# Mutating a minibinder against sucrase-isomaltase

The surface covered by this binder was an exposed β-strand of the target, together with the largely hydrophobic patch beside it. The target was a sequence from an intestinal-like sucrase-isomaltase of placental mammals, possibly a single domain, and the binder was 63 residues long.

Target sequence: MTEEILWKSKTSNSKSTGFPGEIQDSIASFRLNPFSLIIALDEHGEASGSLFWDDGDSIDSVERGEYLYVEYKFSNRALKATVIKNGYNGITTLAYSTIQILGFTSKPNVIFMNGNTIPSNRMQYSSNGKITLWISAPLSQELTISFEY

Starting binder: GFILPLNPDMELEEIIKLSPKEIVIKLKFPDGGILRQRPKAKTEKSLKKMYEIVLEIFKELKQ

Backbone model:
């Protein structure tokens, strides 16, 4: 496997509009699996990302507003998941189960999720600056995780 | 930095370099569906680090 980033013209995917690609009909079983958030902090302790999700094999889901769109930002020692649009009816069982954060410089004393402390047995800090959190929270709801020292 | 939401049954299909500071990460669902993420880096050096981190994450997920 090469470490270089390569362009591959494997399929006809010229219709990319900045939204996620097509998803086929028989996806219900794997969509029951929970999500992980992988957060790689920069030198300023910041990161950002987004999720666009539909069962959509077509542009019709965008036009009909039948999608989930979430924006993520990590800043000021806090993660915020902001639900920009929640119009997808098929995401009733999807949740975050794991959050992995790379680039921490020290171990936090207390971690809060939506105002509640995360127990110490649901977190792990390693000396290389990686934090793992084992949680349960719906993808379709706002999520705030803050770290205090 | 970047934030990637991942489903454990997704596979890394490919990573495409759009510019010196931007990649597309293509993820494949078991039924053949494809999800794309478009993280940006502040510098070319940061993009290389992002690429290496993504590869390492997917190596760990497969094991």

At the start, the binder's first strand paired with the target's backbone at S36, I38, A40 and S48, while its side chains rested against target residues including F30, F35, I39, L51, W53 and Y72.

Nothing here was measured: all structures and effects on binding were computational predictions. Each mutant was compared with the parent sequence, meaning the best design up to that point.

## P5L

The P5L mutant was predicted to bind more strongly than the parent sequence. In the binder's first strand, proline had touched the target's L51 and Y72. Leucine kept L51, left Y72 and reached F35, L37, Y96 and L139, probably filling this hydrophobic pocket more fully.

The pose also shifted: the binder's P30 and D31 left the target's F30, and its L12 met the target's W7. P5L was carried forward.

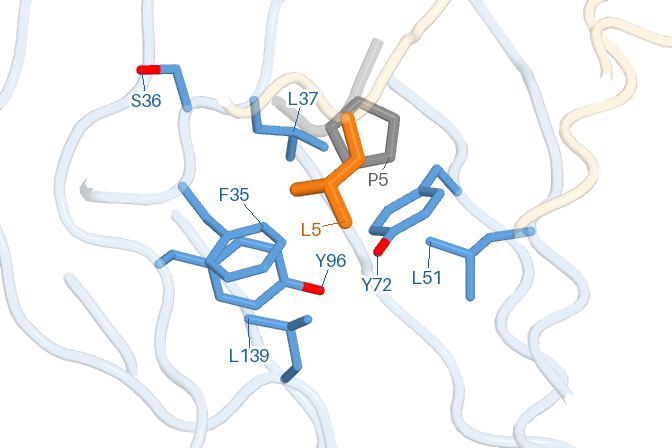
P5L among target F35, L37, L51, Y72, Y96 and L139, with the old side chain gray, the new one orange and target residues blue. Only one of the repeated predictions is pictured each time, with dashes for its possible hydrogen bonds; the discussion ignores those that don't recur across predictions.

## L35F

In this binder, L35F reduced predicted binding. Leucine and phenylalanine both lay against the target's L51 and W53 from the fourth strand, so the ring found no new partner. Meanwhile, the binder's I15 and K17 lost their packing on the target's L6. The extra bulk may have disturbed the fit, and leucine stayed.

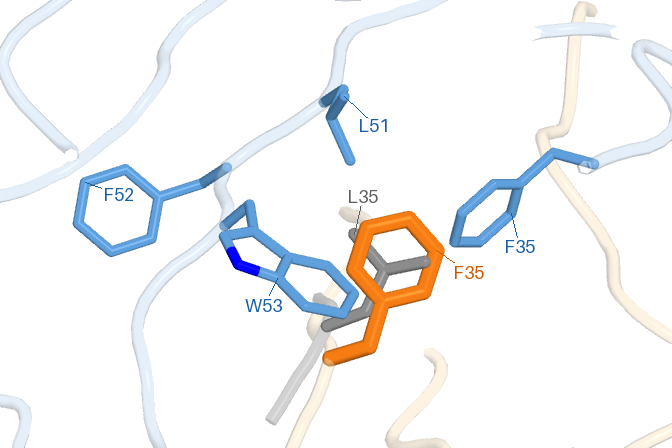
L35F beside target F35, L51, F52 and W53.

## Q37R

The affinity computed for Q37R trailed far behind that of the parent sequence. Glutamine, also in the fourth strand, had only grazed the target's S50 and L51. With arginine, the complex could not be modelled reliably, so its contacts were unknown. A long, charged side chain may have been hard to accommodate by this hydrophobic patch.

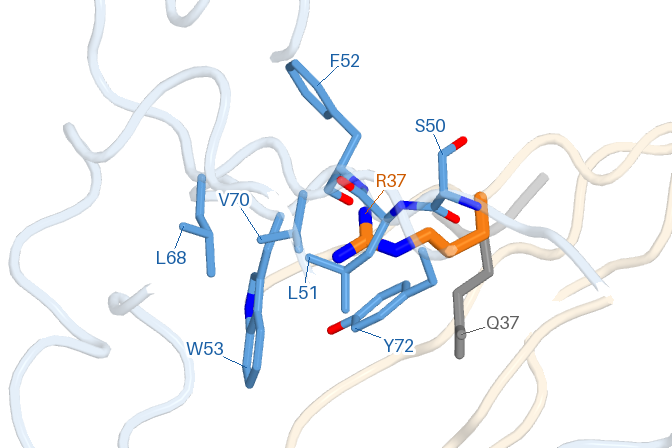
Q37R laid onto the earlier design's pose, near target S50, L51, F52, W53 and Y72.

## S19Y

The predicted effect of S19Y was strongly unfavorable for binding. Serine, in the second strand, had touched the target's M1, whereas tyrosine found no lasting partner. Further along that strand, the binder lost L12's contact with target W7, E14's salt bridge to target K8 and I15's backbone bond to target L6. This suggested that the large ring had unsettled the whole strand.

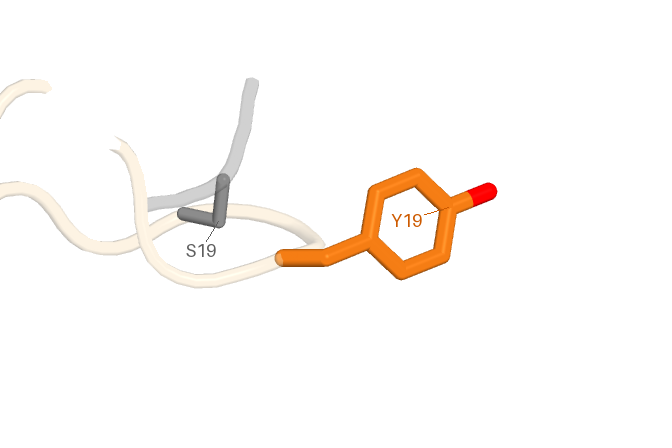
S19Y with the old binder laid onto the new pose, and no target residue near enough to draw.

## I15L

The modelled interaction of the I15L mutant lost a great deal of strength against the parent sequence. Isoleucine had both packed against and made backbone hydrogen bonds with the target's L6 and W7. Leucine touched only the target's I5, and the binder's E13 and K17 lost their backbone bonds too.

The two side chains are isomers, but isoleucine branches at the β-carbon, which favors an extended strand. That shape probably helped keep the strands aligned.

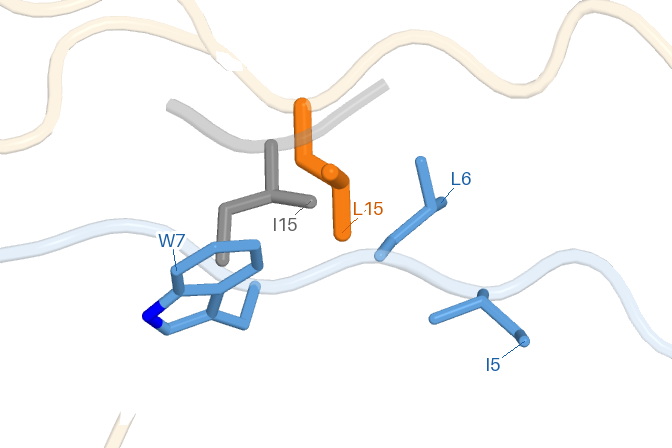
I15L alongside target I5, L6 and W7.

## L4R

For the binder in complex with the target, L4R was predicted to be a sharply affinity-reducing change. Leucine had made a backbone hydrogen bond to the target's I38, in the middle of the first strand. Arginine has the same backbone groups, yet the mutant yielded no trustworthy arrangement of the two chains. Placing a charge there may have disrupted the pairing or the binder's own fold.

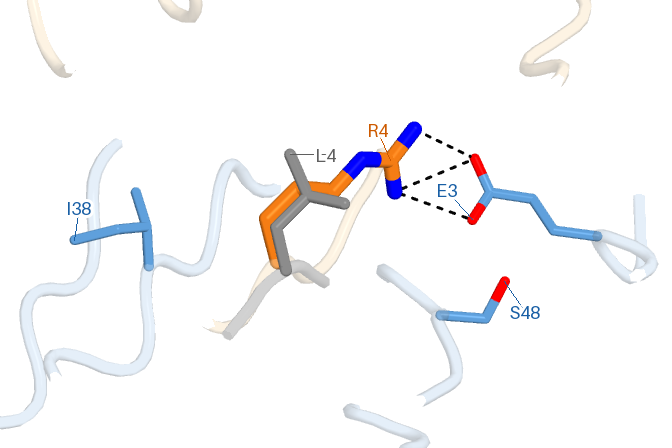
L4R near target E3, I38 and S48.

## R38K

The R38K mutant was expected to bind less strongly than the parent sequence. Lysine preserved the positive charge and the fourth strand's backbone bond to the target's S50, and added a contact with target W7. However, the pose moved, and the binder's L12 left W7 while its E13 and I15 lost backbone bonds. The local gain apparently did not offset the loosening of the second strand.

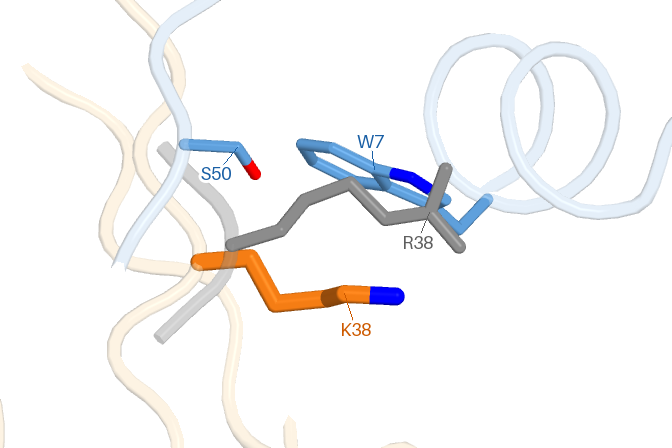
R38K beside target W7 and S50.

## E13H

E13H weakened binding in the prediction. Glutamate had made a backbone hydrogen bond to the target's S9, whereas histidine held no consistent contact. The binder's L12 and I15 again lost interactions, despite a new salt bridge from binder D31 to target R31. As the lost bond at position 13 involved only backbone atoms, the side chain probably acted indirectly, through the strand's position.

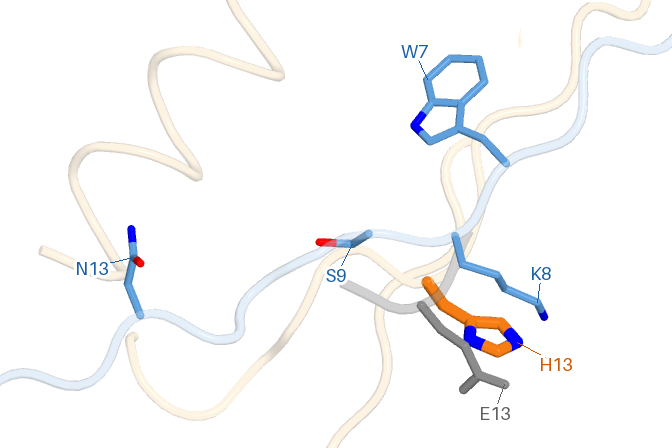
E13H near target W7, K8, S9 and N13.

## F2M

The predicted affinity conferred by F2M roughly equalled that of the parent sequence. Methionine retained the first strand's backbone bond to the target's A40 but gave up phenylalanine's packing on that residue. The ring's contact therefore seemed dispensable. With no clear gain, F2M was not carried forward.

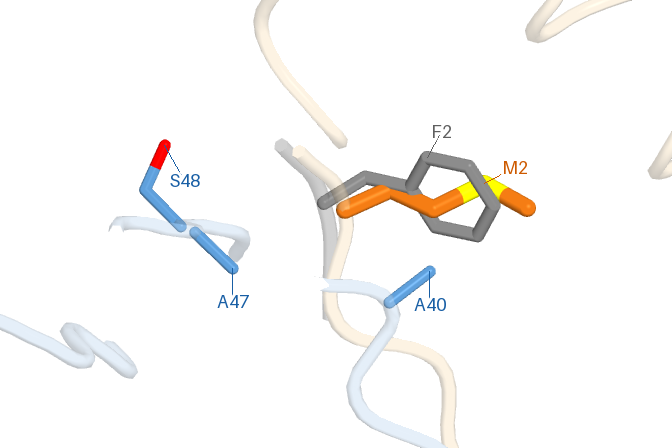
F2M beside target A40, A47 and S48.

## F2Y

The computed effect of F2Y was unfavorable for binding. Tyrosine kept both the backbone bond and the packing at the target's A40, so the contacts did not explain the loss. Since methionine had been tolerated, one possibility was that this site suited nonpolar side chains better than a ring bearing a hydroxyl.

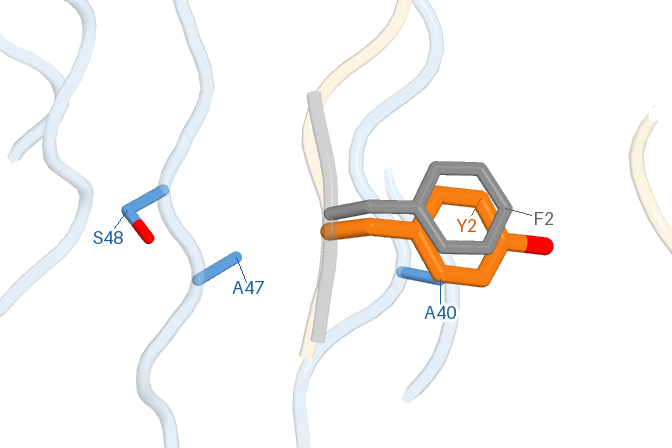
F2Y beside target A40, A47 and S48.

## F29M

The modelled interaction of the F29M mutant gained strength over the parent sequence. From the third strand, methionine touched the same target residues as phenylalanine, F35 and W53. Its flexible chain may have settled more easily against those rings.

Elsewhere, the binder's M10 gained target F35 and its Q37 packed against target L51, although binder L5, L12 and E13 each lost a contact. F29M joined P5L in the parent sequence.

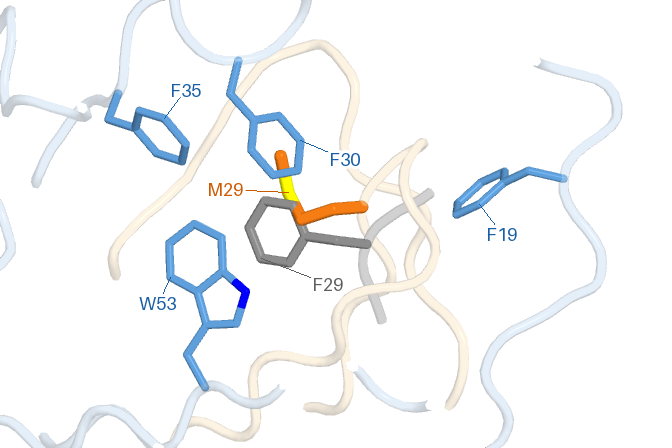
F29M among target F19, F30, F35 and W53.

## G1N

G1N was computed to be an affinity-reducing change. Glycine, at the tip of the first strand, had made a backbone bond to the target's S48. Asparagine bonded instead to the backbone of target A40 and leaned against D42, and the pose shifted. Having no side chain may have let glycine tuck in more comfortably.

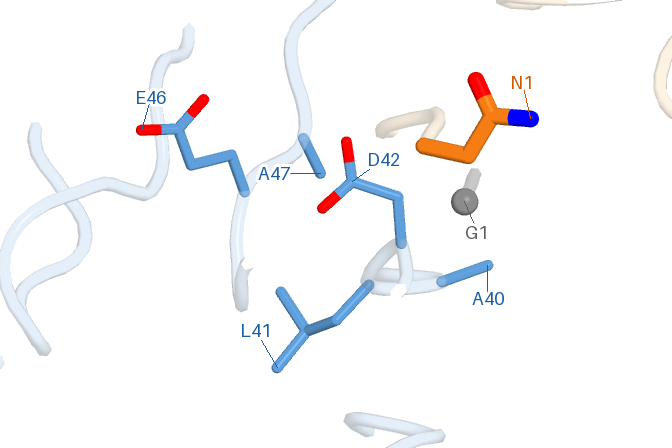
G1N near target A40, L41, D42, E46 and A47.

## K48R

The K48R mutant was predicted to bind about as strongly as the parent sequence. This position lay in the binder's helix, where neither residue made persistent contact with the target. The pose moved, but exchanging positive charges away from the interface apparently mattered little. Lysine was retained.

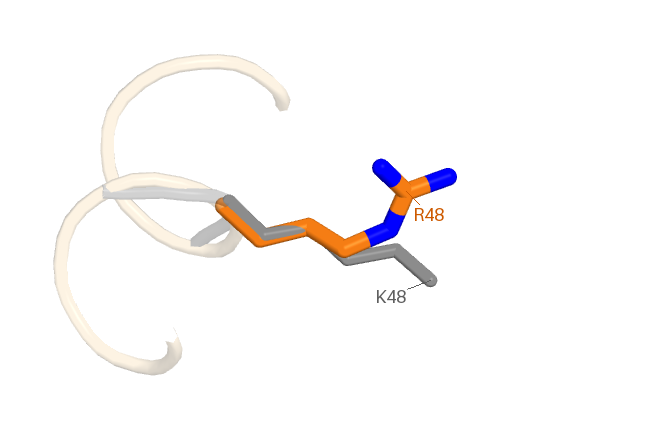
K48R with the old binder laid onto the new pose, and no target residue within drawing range.

## R36E

In this binder, R36E lowered predicted binding. Arginine, in the fourth strand, had made a backbone bond to the target's F52 and a salt bridge to its D54. Glutamate kept only the backbone bond, and the pose shifted. Replacing an attraction to D54 with a like charge was a plausible cause.

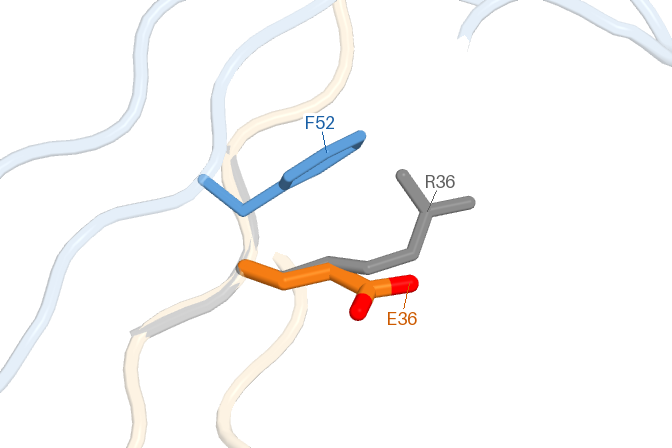
R36E beside target F52, with the old binder laid onto the new pose.

## L18R

The affinity predicted for L18R exceeded that of the parent sequence. Leucine had no stable target contact in that parent, and arginine only brushed the target's M1 and E3. Along the same second strand, however, the binder regained L12's packing on target W7, E13's backbone bond to target S9 and E14's salt bridge to target K8, while binder I3 lost target L37.

A positive charge near the target's acidic E3 may have steadied the strand, although no salt bridge to E3 appeared. L18R was carried forward.

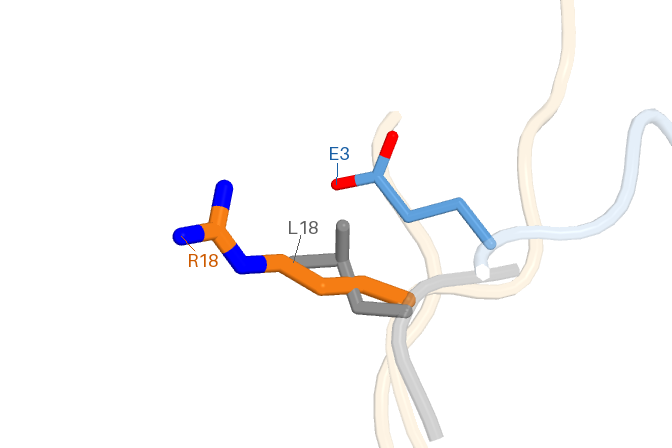
L18R near target E3, with the old binder laid onto the new pose.

## L6M

The predicted effect of L6M was essentially neutral for binding. Like leucine, methionine made the first strand's backbone bond to the target's S36 and packed against its I38. Nearby, the binder's loop traded contacts with target P34 for contacts with N33. Either hydrophobic side chain seemed adequate, and leucine stayed.

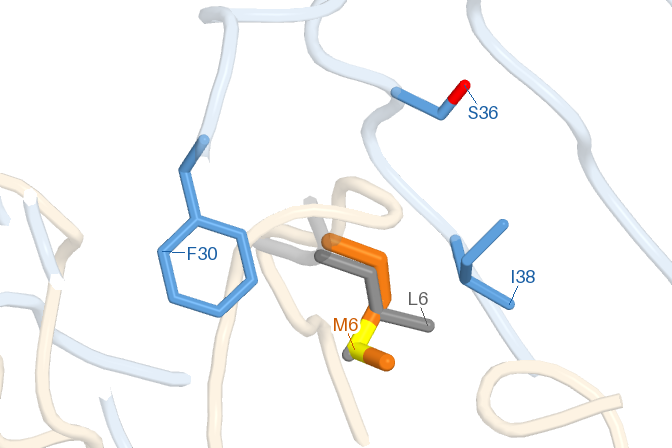
L6M near target F30, S36 and I38.

## The resulting design

The best design overall was P5L/F29M/L18R. It was predicted to bind far more strongly than the starting binder, and its interface was modelled with confidence.

Final binder: GFILLLNPDMELEEIIKRSPKEIVIKLKMPDGGILRQRPKAKTEKSLKKMYEIVLEIFKELKQ

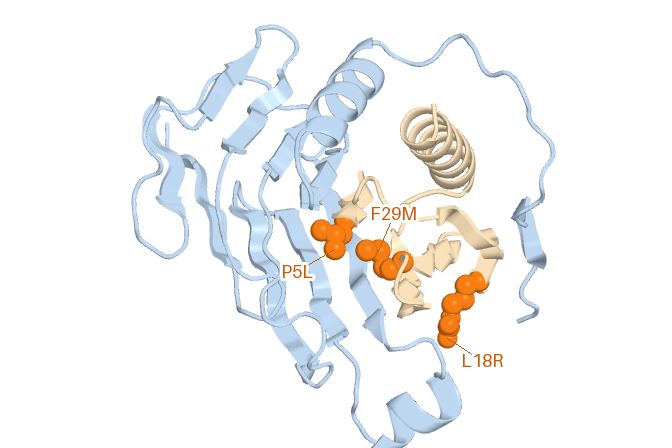
The whole final complex, with the target pale blue, the binder pale orange and the side chains that differ from the start as orange spheres.

## What the predictions favored for this target

The predictions favored a binder that paired backbones in three places: its first strand with target S36, I38, A40 and S48, its second with target E4 to S9, and its fourth with target S50, F52 and D54.

Hydrophobic side chains completed the interface. Binder I3 covered target I39 and Y72, and L5 filled the pocket of target F35, L37, Y96 and L139. Against target W53, the nonaromatic M29 and L35 fared better than phenylalanine. Position 15 favored β-branched isoleucine against target L6 and W7, while positions 2 and 6 tolerated methionine.

Charge was favored where the target offered its opposite: binder R18 near target E3, R36 near D54 (though that salt bridge was absent from the final model), E14 with K8, and K42 with D42 and E46.

The predictions argued most strongly against arginine at binder positions 4 and 37, tyrosine at 19 and leucine at 15. They also disfavored asparagine at 1, tyrosine at 2, histidine at 13, glutamate at 36 and lysine at 38. Even conservative mutations needed caution in the paired strands, where a small local change often came with lost contacts several residues away.